# Side-chain swaps in an antibody Fv against an archaeal Lrp/AsnC regulator

A lysine in a loop just past the end of a helix was the most distinctive residue of this site, with both antibody chains gathered around it. It belongs to the target, an Lrp/AsnC family transcriptional regulator from Candidatus Bathyarchaeota archaeon, possibly represented here by a single domain. Every structure and binding effect described below was computed, not measured.

Target sequence: MLEHFLSFLCSNQQISRSEGNCLEAYILLNAEPGRIWEVAEATLKIEGVKKAHAVAGQFDAVVYVEFPKMEDLGKIIEKIQHLKGVRGTQTLIAIPPTIRK

Starting Fv: VH: DVQLQESGPSLVKPSQTLSLTCSVTGDSVSSNSWSWIRKFPGNRLEYMGYVYGSGSTYYNPSLKSRISITRDTSKNQYYLDLNSVTTEDTATYYCANFNLEYWGQGTLVTVSA VL: DIVLTQSPATLSVTPGNSVSLSCRASQSILRLLHWYQQKSHESPRLLIKAASERASGIPSRFSGSGSGTDFTLSINSVETEDFGMYFCQQDYTSNDTFGGGTKLEIK

Backbone model:
Amino acid sequence: MLEHFLSFLCSNQQISRSEGNCLEAYILLNAEPGRIWEVAEATLKIEGVKKAHAVAGQFDAVVYVEFPKMEDLGKIIEKIQHLKGVRGTQTLIAIPPTIRK
Amino acid sequence: DVQLQESGPSLVKPSQTLSLTCSVTGDSVSSNSWSWIRKFPGNRLEYMGYVYGSGSTYYNPSLKSRISITRDTSKNQYYLDLNSVTTEDTATYYCANFNLEYWGQGTLVTVSA
Amino acid sequence: DIVLTQSPATLSVTPGNSVSLSCRASQSILRLLHWYQQKSHESPRLLIKAASERASGIPSRFSGSGSGTDFTLSINSVETEDFGMYFCQQDYTSNDTFGGGTKLEIK
């Protein structure tokens, strides 16, 4: 049977009986000018967010996330979108390789 | 120096649309983002929403079906429209910048028959 | 919504004494808590941004502290011009919220 609610222990270096497959995504965002560092700091406090970088180009930041289930990705995206100064997001879901690691 | 000044009617009848203007000086409406806030009798402050310089908006979910925030860059103004008002919309309305550092003087709008 | 609870609702103080005002958030907002003063017939005035950073032109007797859910505004040696309303505000989410305010009045 399913365990009670799992913490996000999504790491290649950790093994848990209740830990599912570690899925990955990149969340690209635009932010209000002068707000990107506050947004980046806030995203790093969201469970599942592993890295956040300010970038040059079409987007203002890239956020790398790991998560056990697709429903958890939706929650992470929603939390990011509700941060003040976030103008929009696009999500690139990593396609798992066909070869086991 | 950024300065903001609200203008509009002080009395609105129930079911009508409350329409206010914020005139901005010392900055371009198109280069920043701008907010509306209101203060009810009894000192309760409510954030209503903001408009980006690009024209995109965010609205407080409690107001989302009734509120519109727009801008006119040629006049250096932005606007609040609140539809279908009731007496519970009686408040002092403030315009402010995105980070709420610069505020207008506020304008009292009374909703009554 | 993130609820900000301010206490006390009213604080009576003799000028020259020091006071502390409390703001508690219903969830962590990191340091994204700001303090405003509003005197009668005036607009809100930003005092402290990001929990502890004094806004430009604000006297050094005002200071802020805290992070997460518990925040404090301190006023050392209250002056007569300090009486009025004090509000905390969070902008962690796009749906900014304000506390209910603390009235600082002369004792």

HC and LC mark the binder's heavy and light chains, and residues with neither label are the target's. Numbering is sequential along each chain and follows no antibody scheme.

In the starting model, that lysine, Lys84, lay among HC Tyr50, HC Phe98, LC Asp91 and LC Asp96, forming a salt bridge with the last. LC Asp91 paired with Arg35 in another loop, while LC Tyr92 and LC Ser94 made main-chain hydrogen bonds to Lys84 and His82, respectively. HC Ser33 hydrogen-bonded to Glu32, and LC Leu30 rested against a helix at Ala42 and Lys45.

## HC p.Tyr52Asp

The HC p.Tyr52Asp swap in CDR-H2 was predicted to be advantageous. The tyrosine had lain against Glu32 and Arg87 and hydrogen-bonded to the Val86 backbone, whereas the aspartate only grazed Arg87. HC Ser33 gained a backbone hydrogen bond to Glu32, and HC Tyr50 lost its contact with Lys84. A negative charge may suit the neighborhood of Arg87, but the contacts did not really explain the gain. This mutant became the running best.

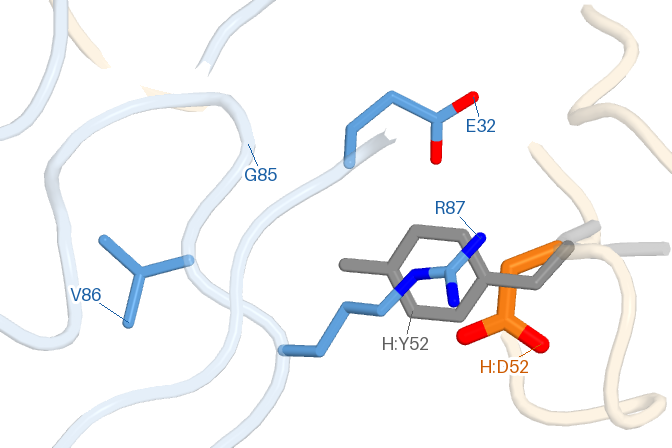
HC p.Tyr52Asp, with the old side chain in gray, the new one in orange, and target residues Glu32, Gly85, Val86 and Arg87 in blue. Each close-up shows one of several predicted models, with close polar atoms joined by dashes; the description keeps to bonds found in a majority of the models.

## LC p.Asp91Leu

Computed binding went down sharply with LC p.Asp91Leu in CDR-L3. The aspartate had held Arg35 through a salt bridge and a backbone hydrogen bond while also touching Lys84. The mutant could not be placed reliably on the target, plausibly because leucine offers nothing to balance those positive charges.

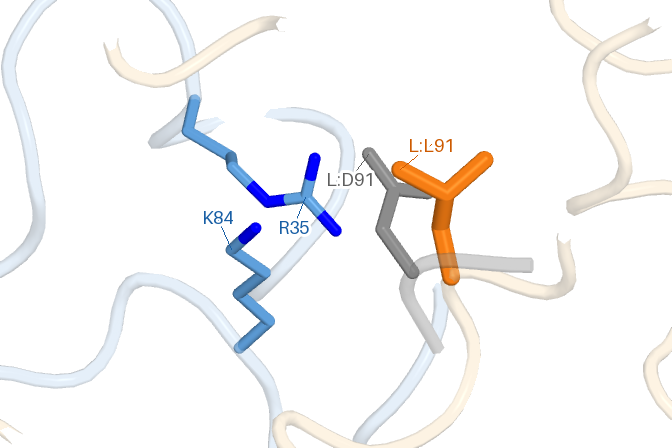
LC p.Asp91Leu, laid onto the earlier design's pose, with Arg35 and Lys84.

## LC p.Asp91Thr

LC p.Asp91Thr was expected to reduce affinity greatly. Threonine kept the backbone hydrogen bond to Arg35 and the Lys84 contact, but an ordinary hydrogen bond replaced the salt bridge. Elsewhere, some packing was gained around Arg35 and Glu38, while backbone hydrogen bonds from HC Ser33 to Glu32 and from HC Phe98 to Lys84 disappeared. Polarity without charge was apparently not enough here.

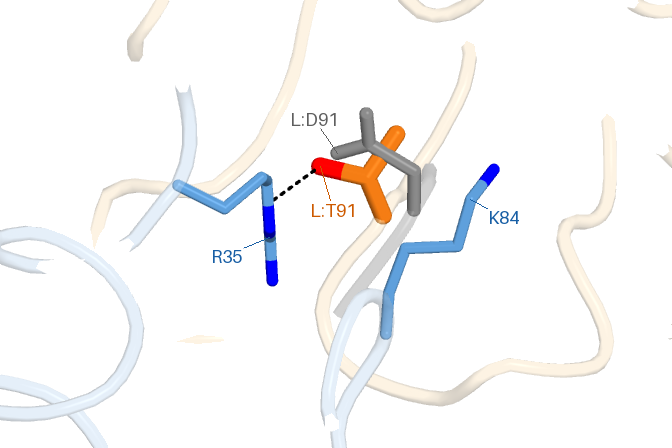
LC p.Asp91Thr beside Arg35 and Lys84.

## LC p.Asp96Tyr

Further along CDR-L3, LC p.Asp96Tyr was predicted to be severely damaging. The aspartate had sat against Lys84 as its salt-bridge partner, and with tyrosine no dependable binding orientation emerged. Lost charge, added bulk or both could have been responsible.

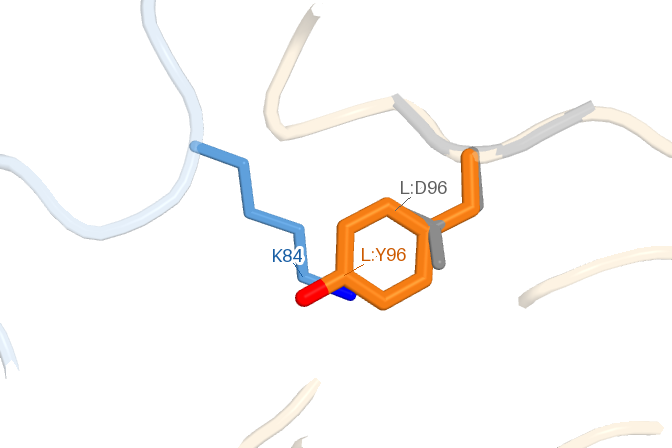
LC p.Asp96Tyr, superposed on the earlier design's pose, with Lys84.

## LC p.Arg31Tyr

The LC p.Arg31Tyr mutant, altered in CDR-L1, was predicted to bind much more weakly. In the running best, the arginine formed a salt bridge with Glu41 on the helix. Tyrosine merely brushed Glu41, Ala42 and Lys45, so the lost ion pair was the likeliest cause. HC Asp52 also came close to the like charge of Glu32, and HC Ser33 lost its backbone hydrogen bond to that glutamate.

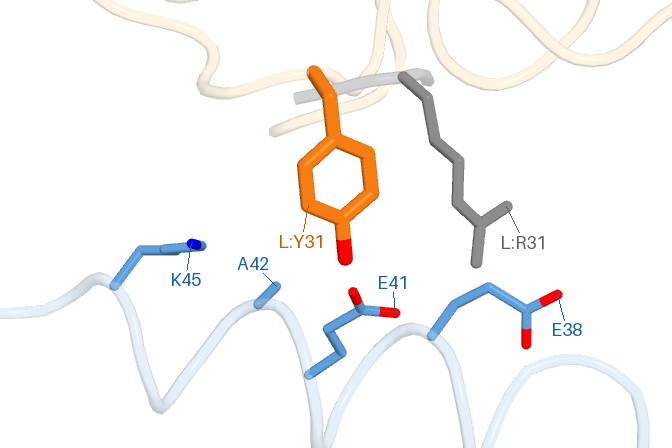
LC p.Arg31Tyr with Glu38, Glu41, Ala42 and Lys45.

## LC p.Ser94Lys

LC p.Ser94Lys in CDR-L3 was expected to enhance affinity. The serine had offered only its main-chain hydrogen bond to His82. Lysine preserved this, lay along Leu83 and Lys84, and hydrogen-bonded to the backbone of Gln81 and Val86. A long side chain ending in an amine can reach carbonyl oxygens exposed where a helix ends, which probably explained the gain.

HC Tyr50 also regained Lys84, although HC Ser33 and HC Phe98 lost backbone hydrogen bonds and HC Asp52 edged toward Glu32. The swap joined HC Asp52 in the running best.

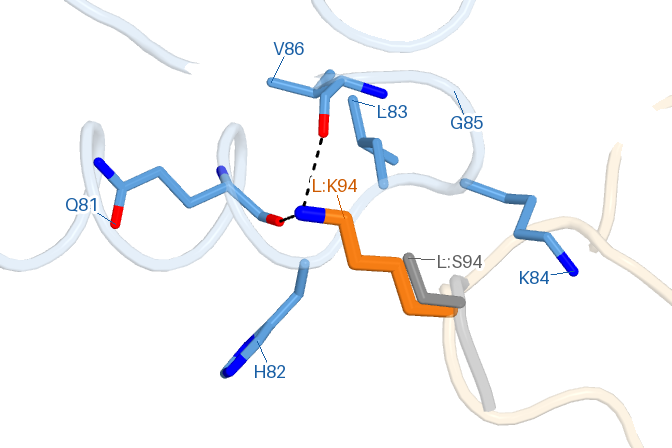
LC p.Ser94Lys with the target stretch from Gln81 to Val86.

## HC p.Ser31Arg

In CDR-H1, HC p.Ser31Arg was predicted to be neutral. The serine had no lasting contact with the target, and the arginine made only a glancing one with Arg87. This position seemed too peripheral to matter much, and the serine stayed.

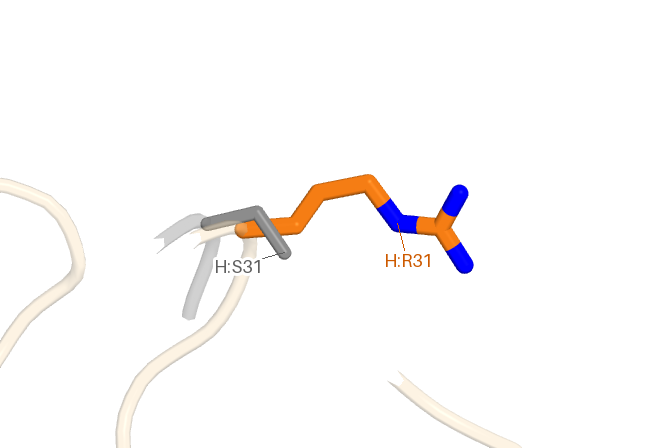
HC p.Ser31Arg, with no target residue near enough to be drawn.

## HC p.Tyr50Thr

Computed binding was essentially unchanged by HC p.Tyr50Thr in CDR-H2. The ring had leaned on Lys84, which the shorter threonine scarcely reached. LC Lys94 picked up a backbone hydrogen bond to Lys84, HC Asp52 drew away from Glu32, and HC Phe98 lost touch with Gly85. Either these shifts cancelled or the ring contributed little. The running best kept its tyrosine.

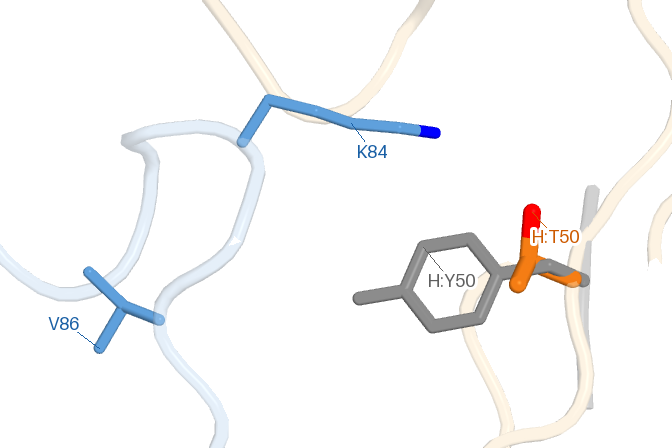
HC p.Tyr50Thr near Lys84 and Val86.

## LC p.Asp96Tyr

Made now alongside LC Lys94, LC p.Asp96Tyr was predicted to be strongly deleterious. The salt bridge to Lys84 was removed, and once more the complex had no trustworthy arrangement. The extra bonds from LC Lys94 evidently could not compensate.

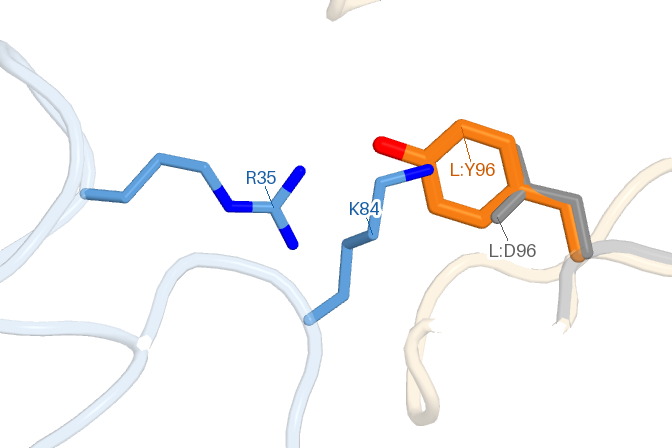
LC p.Asp96Tyr, overlaid on the earlier design's pose, with Arg35 and Lys84.

## HC p.Phe98Trp

With HC p.Phe98Trp in CDR-H3, the Fv was predicted to bind more tightly. Phenylalanine had nestled among Glu32, Arg35, Lys84 and Gly85. Tryptophan kept all of these but the glycine and restored the backbone hydrogen bond to Lys84. Its broader ring may be a better surface for the long arginine and lysine side chains.

The rest of the interface adjusted too: LC Leu30 reached Glu41, LC Leu32 met Arg35 and Glu38, and HC Asp52 moved away from Glu32, while HC Asn99 lost a hydrogen bond to Arg35. The tryptophan was carried forward into the running best.

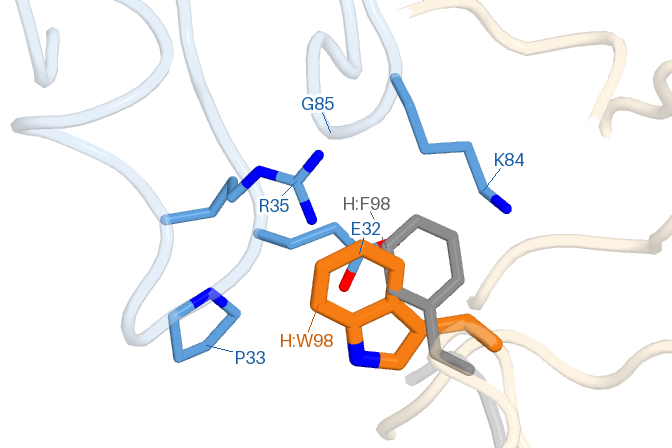
HC p.Phe98Trp among Glu32, Pro33, Arg35, Lys84 and Gly85.

## LC p.Asp91Thr

On this background, LC p.Asp91Thr sent computed binding steeply down. The aspartate had still been paired with Arg35 and touching Lys84, and this time the threonine mutant could not be positioned with confidence. Better packing nearby did not appear to replace the charge.

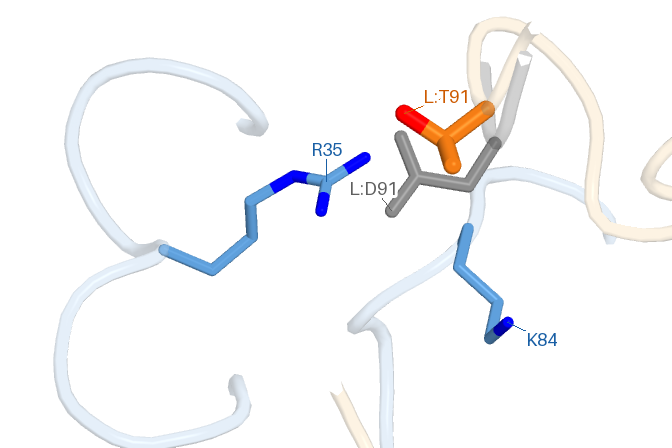
LC p.Asp91Thr, laid onto the earlier design's pose, with Arg35 and Lys84.

## HC p.Tyr58Asp

HC p.Tyr58Asp in CDR-H2 was predicted to be tolerated, with no clear gain. The tyrosine had only skimmed His82, and the aspartate made no persistent contact, as might be expected at the rim of an interface. HC Trp98 gained contact with Gly85 as HC Tyr50 lost it with Lys84. The swap was not retained.

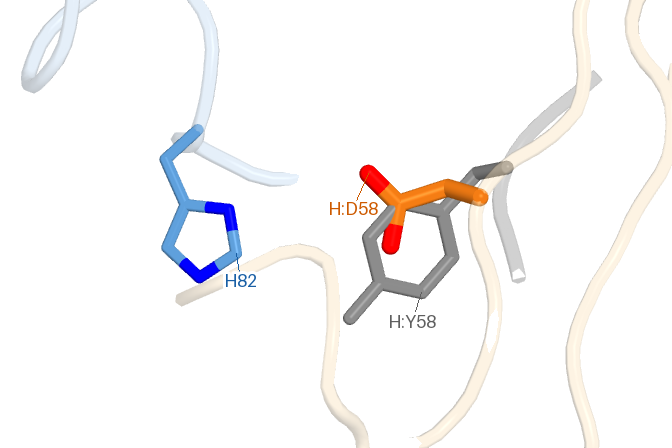
HC p.Tyr58Asp near His82.

## LC p.Asp91Gly

The LC p.Asp91Gly swap was predicted to be highly damaging. It removed the side chain that paired with Arg35, and no credible pose remained. Glycine may loosen a loop, but it cannot crowd its neighbors, so excess bulk was unlikely to be the common problem at this position.

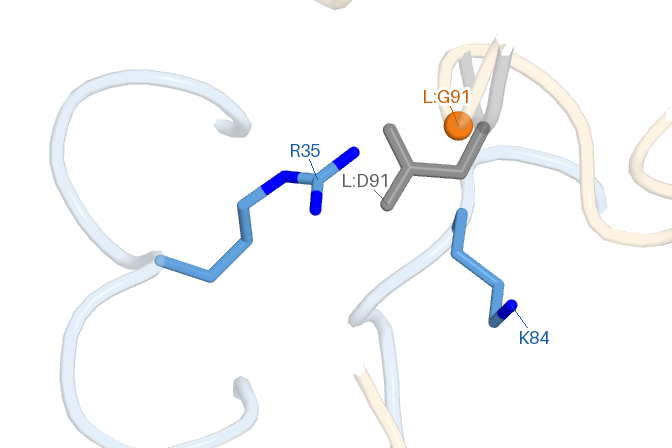
LC p.Asp91Gly, superposed on the earlier design's pose, with Arg35 and Lys84.

## LC p.Thr93Glu

Computed binding held about level with LC p.Thr93Glu in CDR-L3. Threonine had rested against His82, while glutamate lightly touched His82, Leu83 and Lys84. It formed no salt bridge, which suggested that an acid near Lys84 helps only if suitably placed. Threonine remained in the running best.

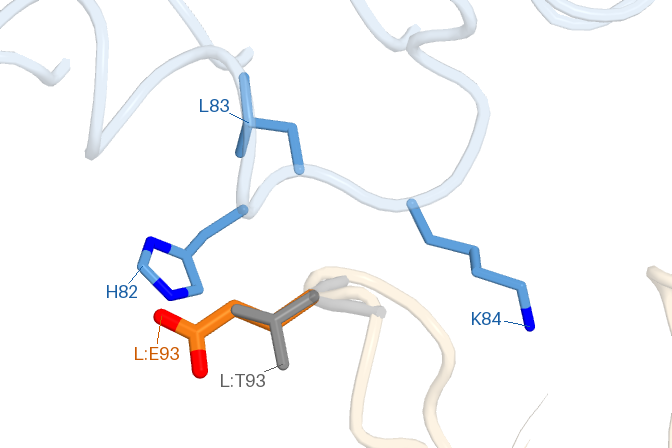
LC p.Thr93Glu with His82, Leu83 and Lys84.

## LC p.Asp91Tyr

The LC p.Asp91Tyr mutant was predicted to bind far more weakly. An aromatic ring can stack against arginine, but with it in place of the salt bridge to Arg35, the model found no reliable fit. Leucine, threonine, glycine and tyrosine differ widely in size and polarity, so their shared lack of negative charge was the simplest explanation.

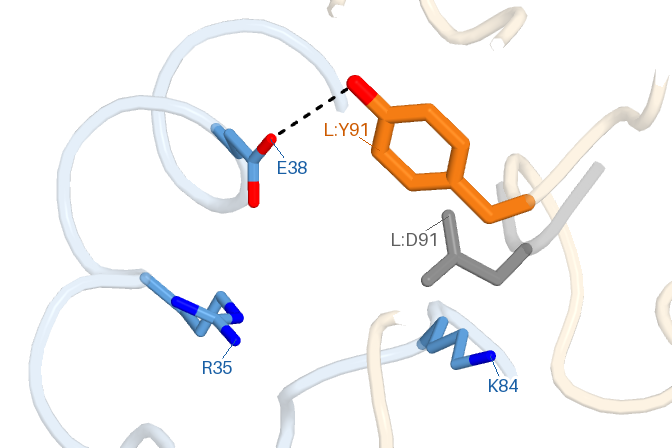
LC p.Asp91Tyr with Arg35, Glu38 and Lys84.

## LC p.Tyr92Leu

LC p.Tyr92Leu in CDR-L3 was expected to leave affinity much as it was. Leucine gave up the ring's contacts with Ala42 and Leu83 but kept the main-chain hydrogen bond to Lys84, and HC Trp98 gained contact with Gly85. The backbone may therefore matter more here than the side chain. The running best was unchanged.

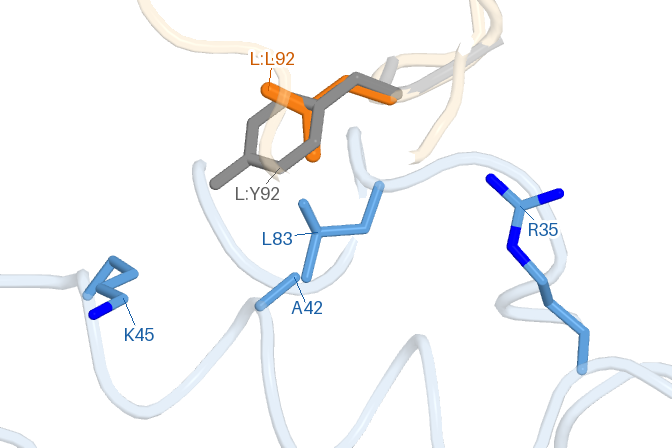
LC p.Tyr92Leu with Arg35, Ala42, Lys45 and Leu83.

## The final design

The best design overall combined HC p.Tyr52Asp/p.Phe98Trp with LC p.Ser94Lys. It was predicted to bind much more tightly than the starting Fv, and its interface was modelled with confidence.

Final Fv: VH: DVQLQESGPSLVKPSQTLSLTCSVTGDSVSSNSWSWIRKFPGNRLEYMGYVDGSGSTYYNPSLKSRISITRDTSKNQYYLDLNSVTTEDTATYYCANWNLEYWGQGTLVTVSA VL: DIVLTQSPATLSVTPGNSVSLSCRASQSILRLLHWYQQKSHESPRLLIKAASERASGIPSRFSGSGSGTDFTLSINSVETEDFGMYFCQQDYTKNDTFGGGTKLEIK

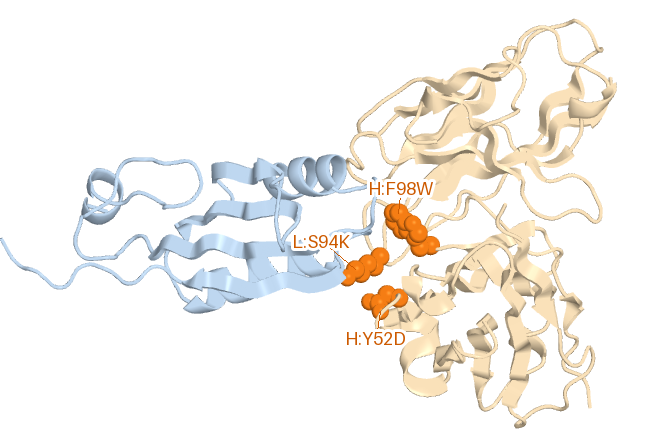
The whole final complex, with the target in pale blue, the binder in pale orange and the side chains that differ from the start as orange spheres.

## What the predictions favor against this target

The predictions favored well-placed complementary charges on the light chain: aspartate at LC 91 for Arg35, aspartate at LC 96 for Lys84, and arginine at LC 31 for Glu41. Around these, they preferred lysine at LC 94, reaching the Gln81 and Val86 backbone, and tryptophan at HC 98, lying against Glu32, Arg35 and Lys84. Main-chain bonds from LC 92 and LC 94 to the target also persisted into the final design.

Aspartate did better than tyrosine at HC 52, for reasons that remained unclear. HC 31, HC 50, HC 58, LC 92 and LC 93 each accepted the one alternative tried without a computed benefit. The main thing to avoid was trading a salt-bridge partner for an uncharged residue, since every such swap brought a large drop in predicted binding.